# A nanobody against a strand and helix surface of PRTRC system protein C

A site built from both strands and helices poses a mixed chemical problem: a binder has to cover apolar side chains without stranding the nearby charges and backbone groups away from water. The target here, PRTRC system protein C from Cyanobacteriota, presented such a surface. Every structure and every gain or loss in binding described below came from computation, and none was checked by experiment.

Target sequence, possibly one domain of the protein: MTSKKKVLISFEGQQHPVDEEIANDDNELRKLLTTYYPDCANADIIRKPGELITVAKRNGSKGVK

Starting nanobody: EVQLVESGGGVVQPGGSLRLSCAASGFIDGIDDMYWYRQAAGIERELIASIDDDGIPNYVDSVKGRFTISRDNSENTMYLQMNSLRAEDTGLYYCAAGVEGPSGFGRLYWGQGTLVTVSS

A model of the two together, with the target as the first chain:
């Protein structure tokens, strides 16, 4: 398999192509985003049918046990 | 550092056709998928078609069957053939190129846009 299927995700008003396998796995997507943006460790991943996957940072949020 | 230059926009009557081109230059080895977006007045820029590096296209419903995306990787150029144009197709058309980062988190580079006006 030589093709890498990409999907666009929305983050902070910008669209980013991401490998479909990563984009469709919450843990992998959060891990990828946190590598570039440490504040995304607690971000919301919003998945609505027919819409782009959207990642929204939680401003001022703290982690919960 | 990818530069994209669109061309081919213009004024056309309803039912007419236009062919847009998007020439890529700069660090083109990193380009993966390419995209056409459209922005009408007062509306956010919206994806309308994409094409991967194998030439496999995808379209939104509003243009499916009327628009054809293609790319020529030997010329680093993407095209959008627009047929059966309608007034609602009026807008600024942008090409975009996806470049994958080391961890698979991509970035889009954008052209300046080319204006398409469909007017009777």

Residues are numbered sequentially along each chain, not by an antibody scheme. Each mutant was made from, and compared with, the best design up to that point, called the reference.

## The middle of CDR3

R107F, in the binder's CDR3, was predicted to be beneficial. The arginine had only grazed target His16 and Pro17, whereas the phenylalanine lay against His16 and Tyr36. A flat, uncharged ring probably suited those aromatic neighbours better than a flexible cation. This mutant became the reference.

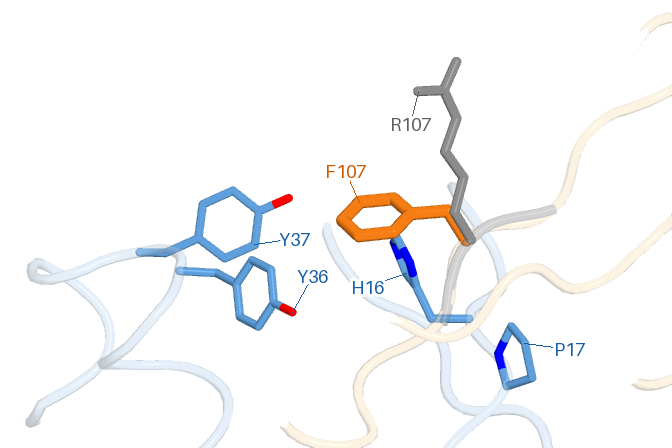
R107F, with the old side chain in gray, the new one in orange, and target His16, Pro17, Tyr36 and Tyr37 in blue. Each close-up shows one of several predicted models, with close polar atoms joined by dashes; only those that persist from model to model count as bonds in the text.

F105R was predicted to be severely damaging and was discarded. Binder Phe105 had nestled among target His16, Val18, Leu32, Leu33, Tyr36 and Tyr37, and with arginine there the complex could not be modelled reliably. This largely apolar pocket presumably offered little compensation for burying a charge.

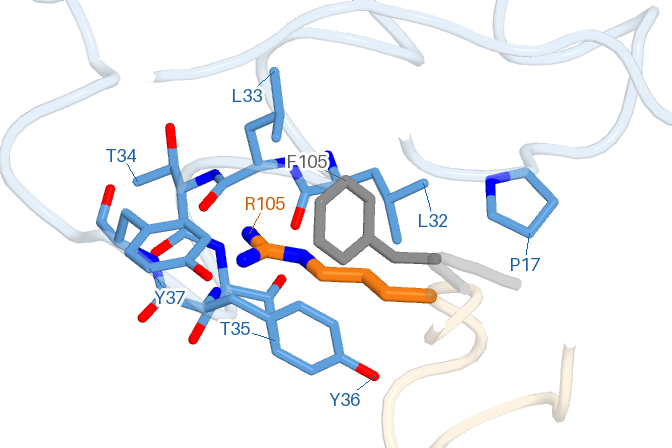
F105R laid onto the earlier pose, near target Leu32, Leu33, Tyr36 and Tyr37.

Next door, G104W was predicted to be strongly deleterious, so the glycine stayed. It had skimmed target Pro17, Val18, Asp19 and Leu32, while the mutant had no dependable binding geometry. The loop may have needed the close approach or the backbone angles that glycine allows.

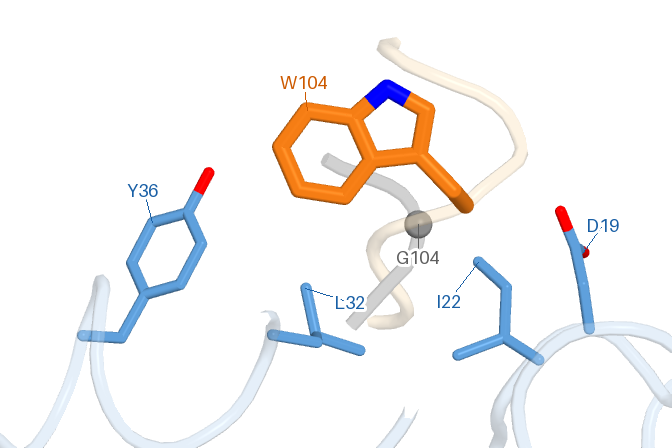
G104W with target Asp19, Ile22, Leu32 and Tyr36.

G106I was rejected, being predicted to be highly damaging. Binder Gly106 had used its backbone to hydrogen-bond with target His16 and the main chain of Pro17. No convincing arrangement emerged for isoleucine, whose side chain may have obstructed that tight pairing.

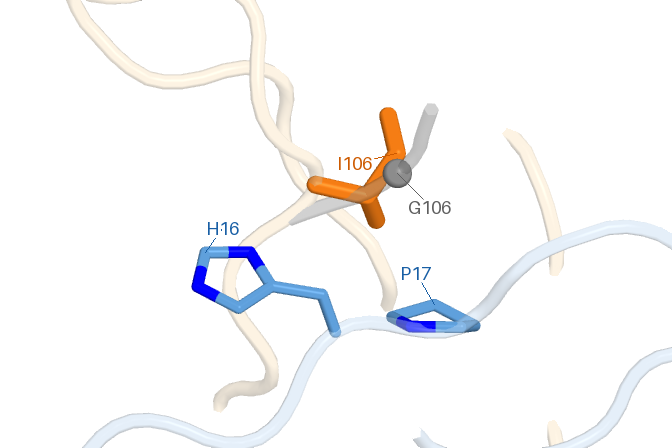
G106I beside target His16 and Pro17.

## The target's strands around Lys6 and Leu8

E100V, in CDR3, was predicted to be advantageous and was carried forward. The glutamate had formed a salt bridge with target Lys6 but also sat near the negative Asp19. Valine rested against Lys6 and Pro17, while binder Asp32 gained packing with target Lys6 and binder Ser103 a hydrogen bond to target Tyr36. Relief of repulsion and the new contacts apparently outweighed the lost ion pair.

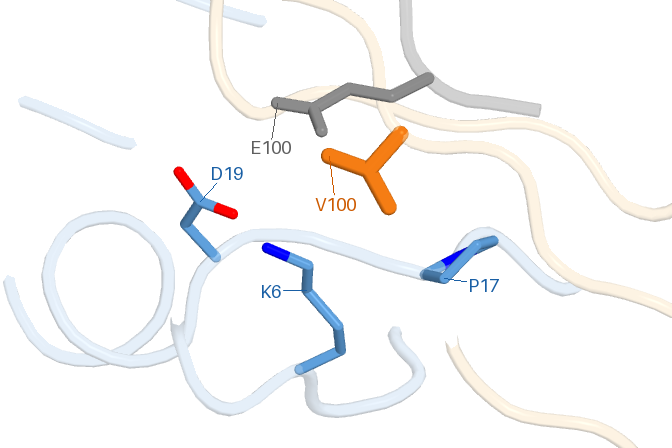
E100V among target Lys6, Pro17 and Asp19.

In CDR1, Y35R was predicted to be severely deleterious and was dropped. The tyrosine had covered target Leu8, and the mutant could not be placed with confidence. A charged group was probably a poor replacement for a ring against leucine.

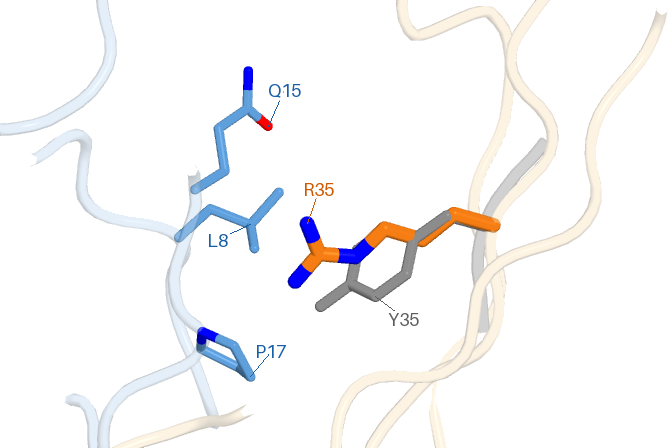
Y35R superimposed on the earlier pose, with target Leu8, Gln15 and Pro17.

## CDR3 between the target's helix and strand

G101E was predicted to be beneficial. Glycine had made no lasting contact, but glutamate reached Tyr36 on the target helix, both lying against it and hydrogen-bonding to it. Its methylenes and carboxylate plausibly complemented the tyrosine's ring and hydroxyl. The reference now included Glu101.

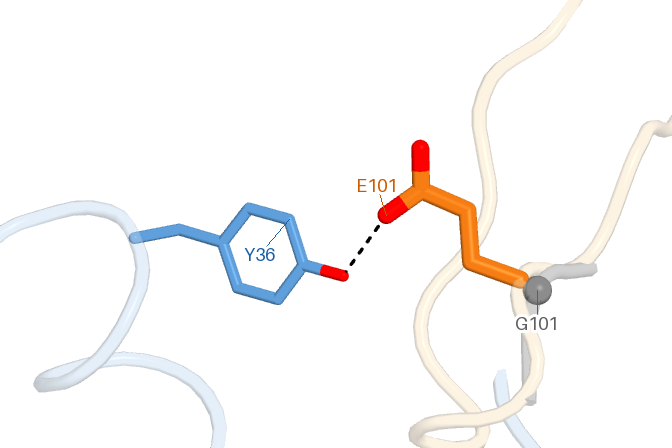
G101E next to target Tyr36.

G106Q was predicted to be strongly damaging and was set aside. The glycine's backbone bonds to target His16 and Pro17 gave way to an uncertain pose. Since a flexible polar residue fared like the branched apolar isoleucine, the likely difficulty was having a side chain there at all.

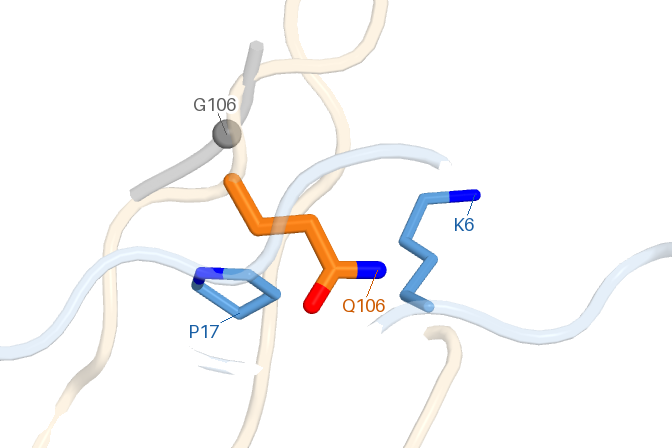
G106Q with target Lys6 and Pro17.

F105L was predicted to be deleterious, though less so than arginine. Leucine still met target His16, Leu32, Leu33 and Tyr36, but not Val18 or Tyr37. Apolar character alone seemed insufficient without the ring's reach, and phenylalanine was retained.

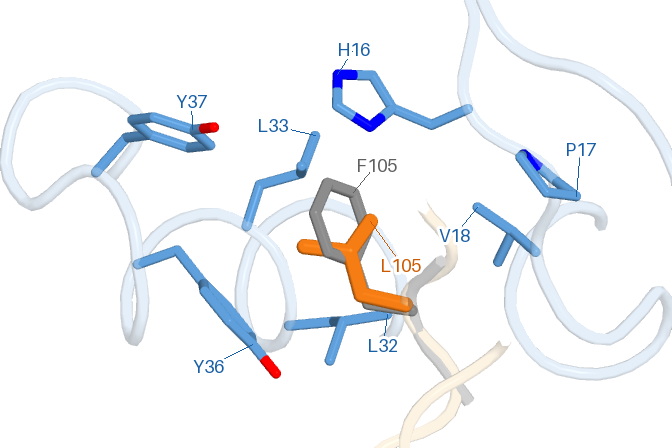
F105L among target His16, Val18, Leu32, Leu33, Tyr36 and Tyr37.

E101V was predicted to be damaging, leaving the reference unchanged. Valine merely brushed target Tyr36, where glutamate had both packed and hydrogen-bonded. It has no polar side-chain group and was probably too short to sit well on the ring.

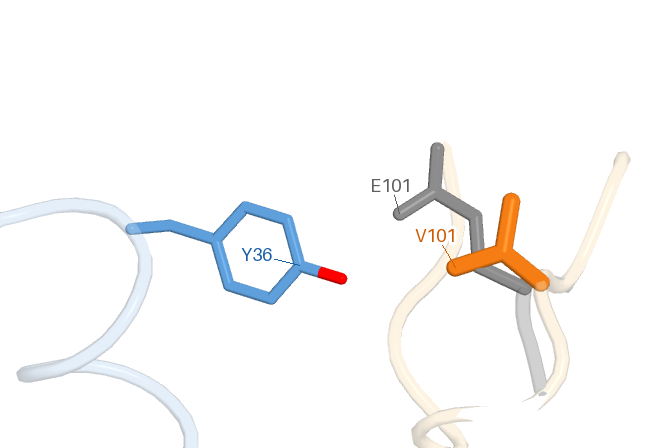
E101V beside target Tyr36.

## CDR1 and the target's apolar pocket

I28T, in CDR1, was predicted to be neutral and was not adopted. Neither residue engaged the target consistently. A hydrogen bond appeared elsewhere, between binder Asp53 and target Ser3, without evident benefit.

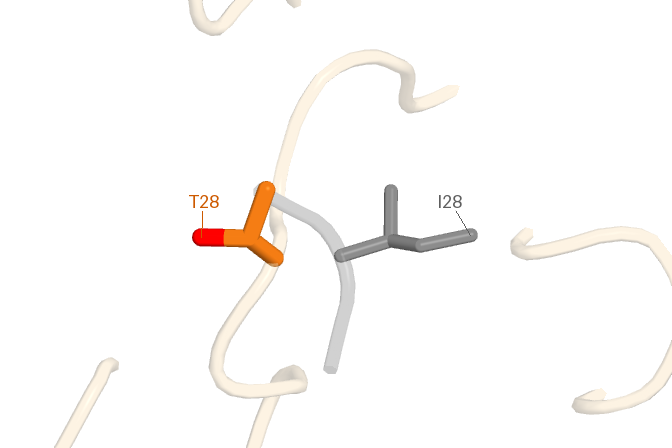
I28T with the old binder laid onto the new pose and no target residue near enough to draw.

Back in CDR3, F105D was predicted to be severely deleterious and went no further. The ring's contacts across the pocket were replaced by no trustworthy binding mode. Aspartate is short and costly to dehydrate, so it probably could neither fill the space nor tolerate burial.

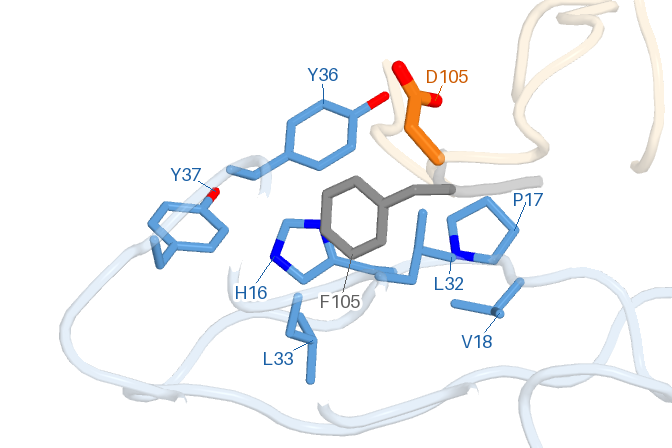
F105D laid onto the earlier pose, among target His16, Val18, Leu32, Leu33, Tyr36 and Tyr37.

The CDR1 mutation D32T was predicted to be tolerated, with no gain to carry forward. Aspartate had leaned on target Lys6, and threonine hardly reached it, suggesting that this contact contributed little.

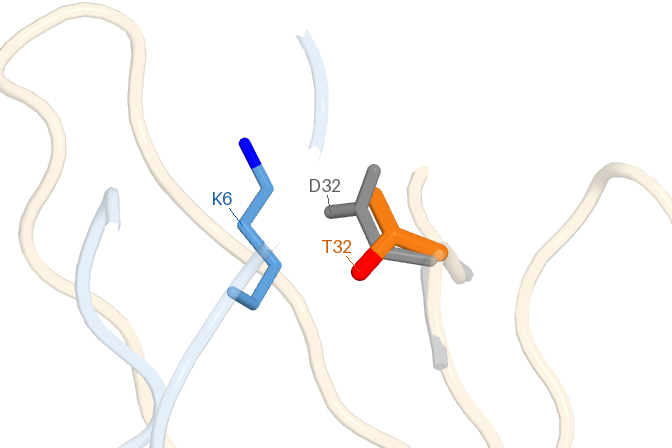
D32T next to target Lys6.

## Around target Tyr36 and Asp19

E101D was predicted to be deleterious, and glutamate remained. Aspartate kept the charge and the hydrogen bond to target Tyr36 but lost the packing. Together with the valine mutant, this implied that the position needed length as well as a polar tip.

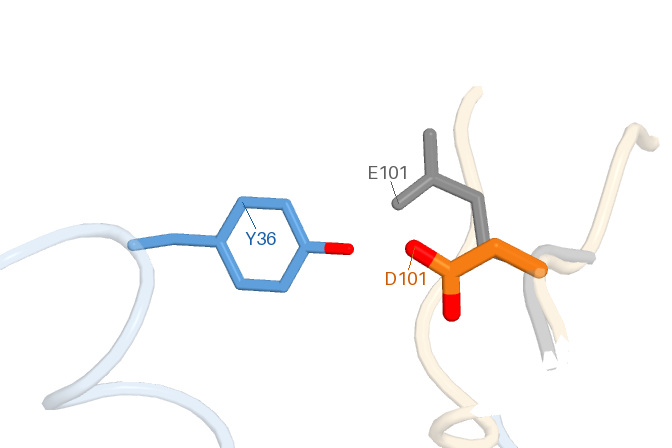
E101D with target Tyr36.

G104K was predicted to be highly damaging and was discarded. In this reference, binder Gly104 shared a main-chain hydrogen bond with target Asp19, whereas the lysine mutant had no well-defined pose. Any attraction to the aspartate apparently could not make up for losing glycine.

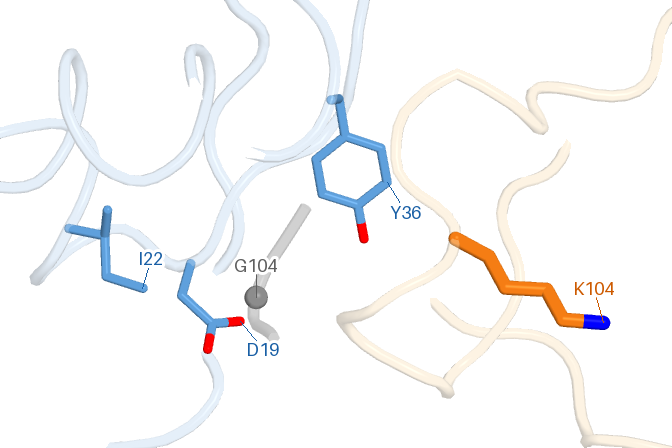
G104K superimposed on the earlier pose, near target Asp19, Ile22 and Tyr36.

F105Y was predicted to be neutral, so the reference kept phenylalanine. Tyrosine preserved the ring's packing and added hydrogen bonds to target His16 and Tyr37. Those bonds may only have repaid the cost of taking its hydroxyl out of water.

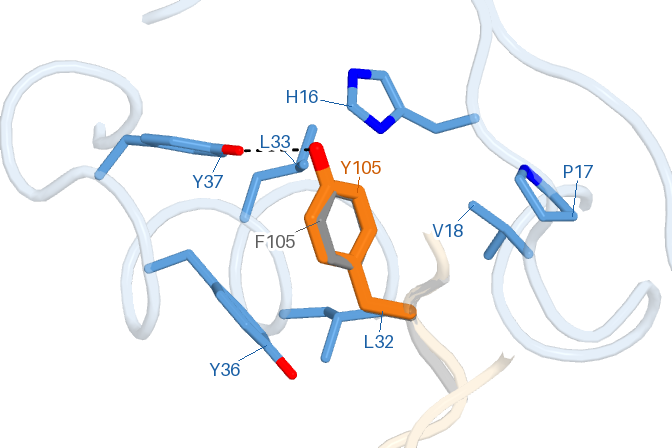
F105Y among target His16, Val18, Leu32, Leu33, Tyr36 and Tyr37.

G104N was predicted to be strongly deleterious and was rejected. Asparagine touched target Ile22 in place of the backbone bond to Asp19. Binder Asp33 also lost its packing with target Lys6, and binder Glu101 its whole hold on target Tyr36. Even a modest side chain here seemed to shift the wider interface, which could also account for tryptophan and lysine.

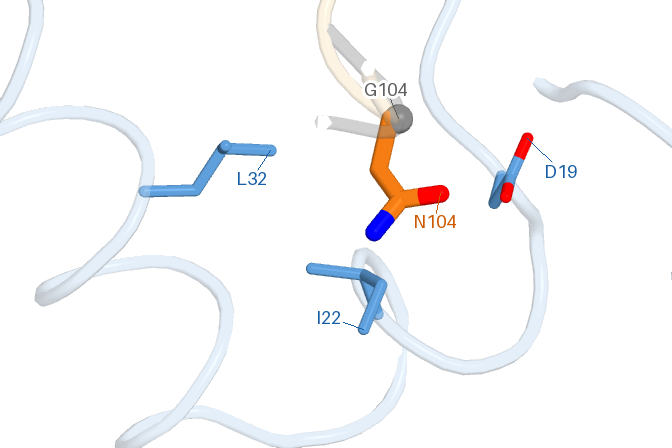
G104N with target Asp19, Ile22 and Leu32.

## The strand face at target Gln15

L108M, in CDR3, was predicted to be tolerated but was not taken up. Leucine had covered target Leu8, Gln15 and Pro17. Methionine kept Leu8 and Pro17, and binder Asp53 gained a hydrogen bond to target Ser3. Either apolar chain appeared adequate on this surface.

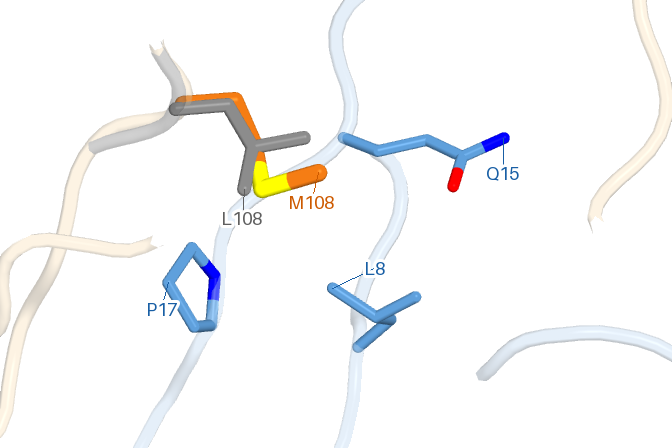
L108M beside target Leu8, Gln15 and Pro17.

## The whole interface

The best design combined R107F, E100V and G101E, which together were predicted to be strongly advantageous relative to the starting nanobody.

Final sequence: EVQLVESGGGVVQPGGSLRLSCAASGFIDGIDDMYWYRQAAGIERELIASIDDDGIPNYVDSVKGRFTISRDNSENTMYLQMNSLRAEDTGLYYCAAGVVEPSGFGFLYWGQGTLVTVSS

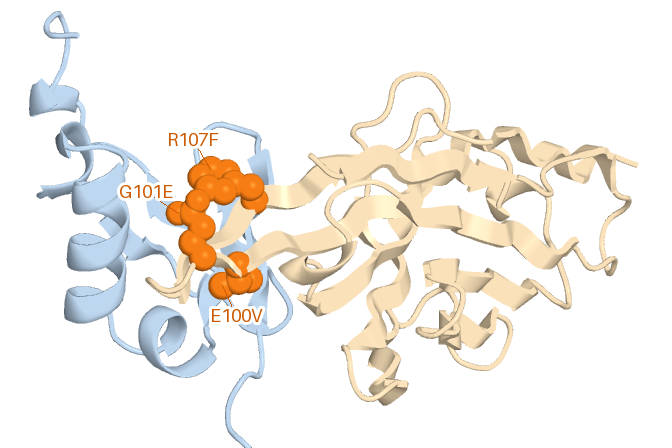
The final complex, with the target in pale blue, the binder in pale orange, and the side chains changed by R107F, E100V and G101E as orange spheres.

The predictions favored an interface carried mainly by CDR3, with an aromatic ring at binder position 105 filling the pocket between the target's strand and helix. Phenylalanine or tyrosine served, flanked by glycines at 104 and 106 whose backbones bonded to the target strand. Around this core, they favored phenylalanine at 107 against target His16 and Tyr36, glutamate at 101 reaching the same tyrosine, and a small apolar valine at 100. Binder Tyr35 and an apolar residue at 108 covered target Leu8, while binder positions 28 and 32 each accepted threonine.

They disfavored a charged or smaller side chain at binder position 105, every replacement tried for Gly104 or Gly106, a shorter residue at 101, and arginine at 35. They also argued against an acid at 100, where a salt bridge to target Lys6 came with a like charge close to target Asp19.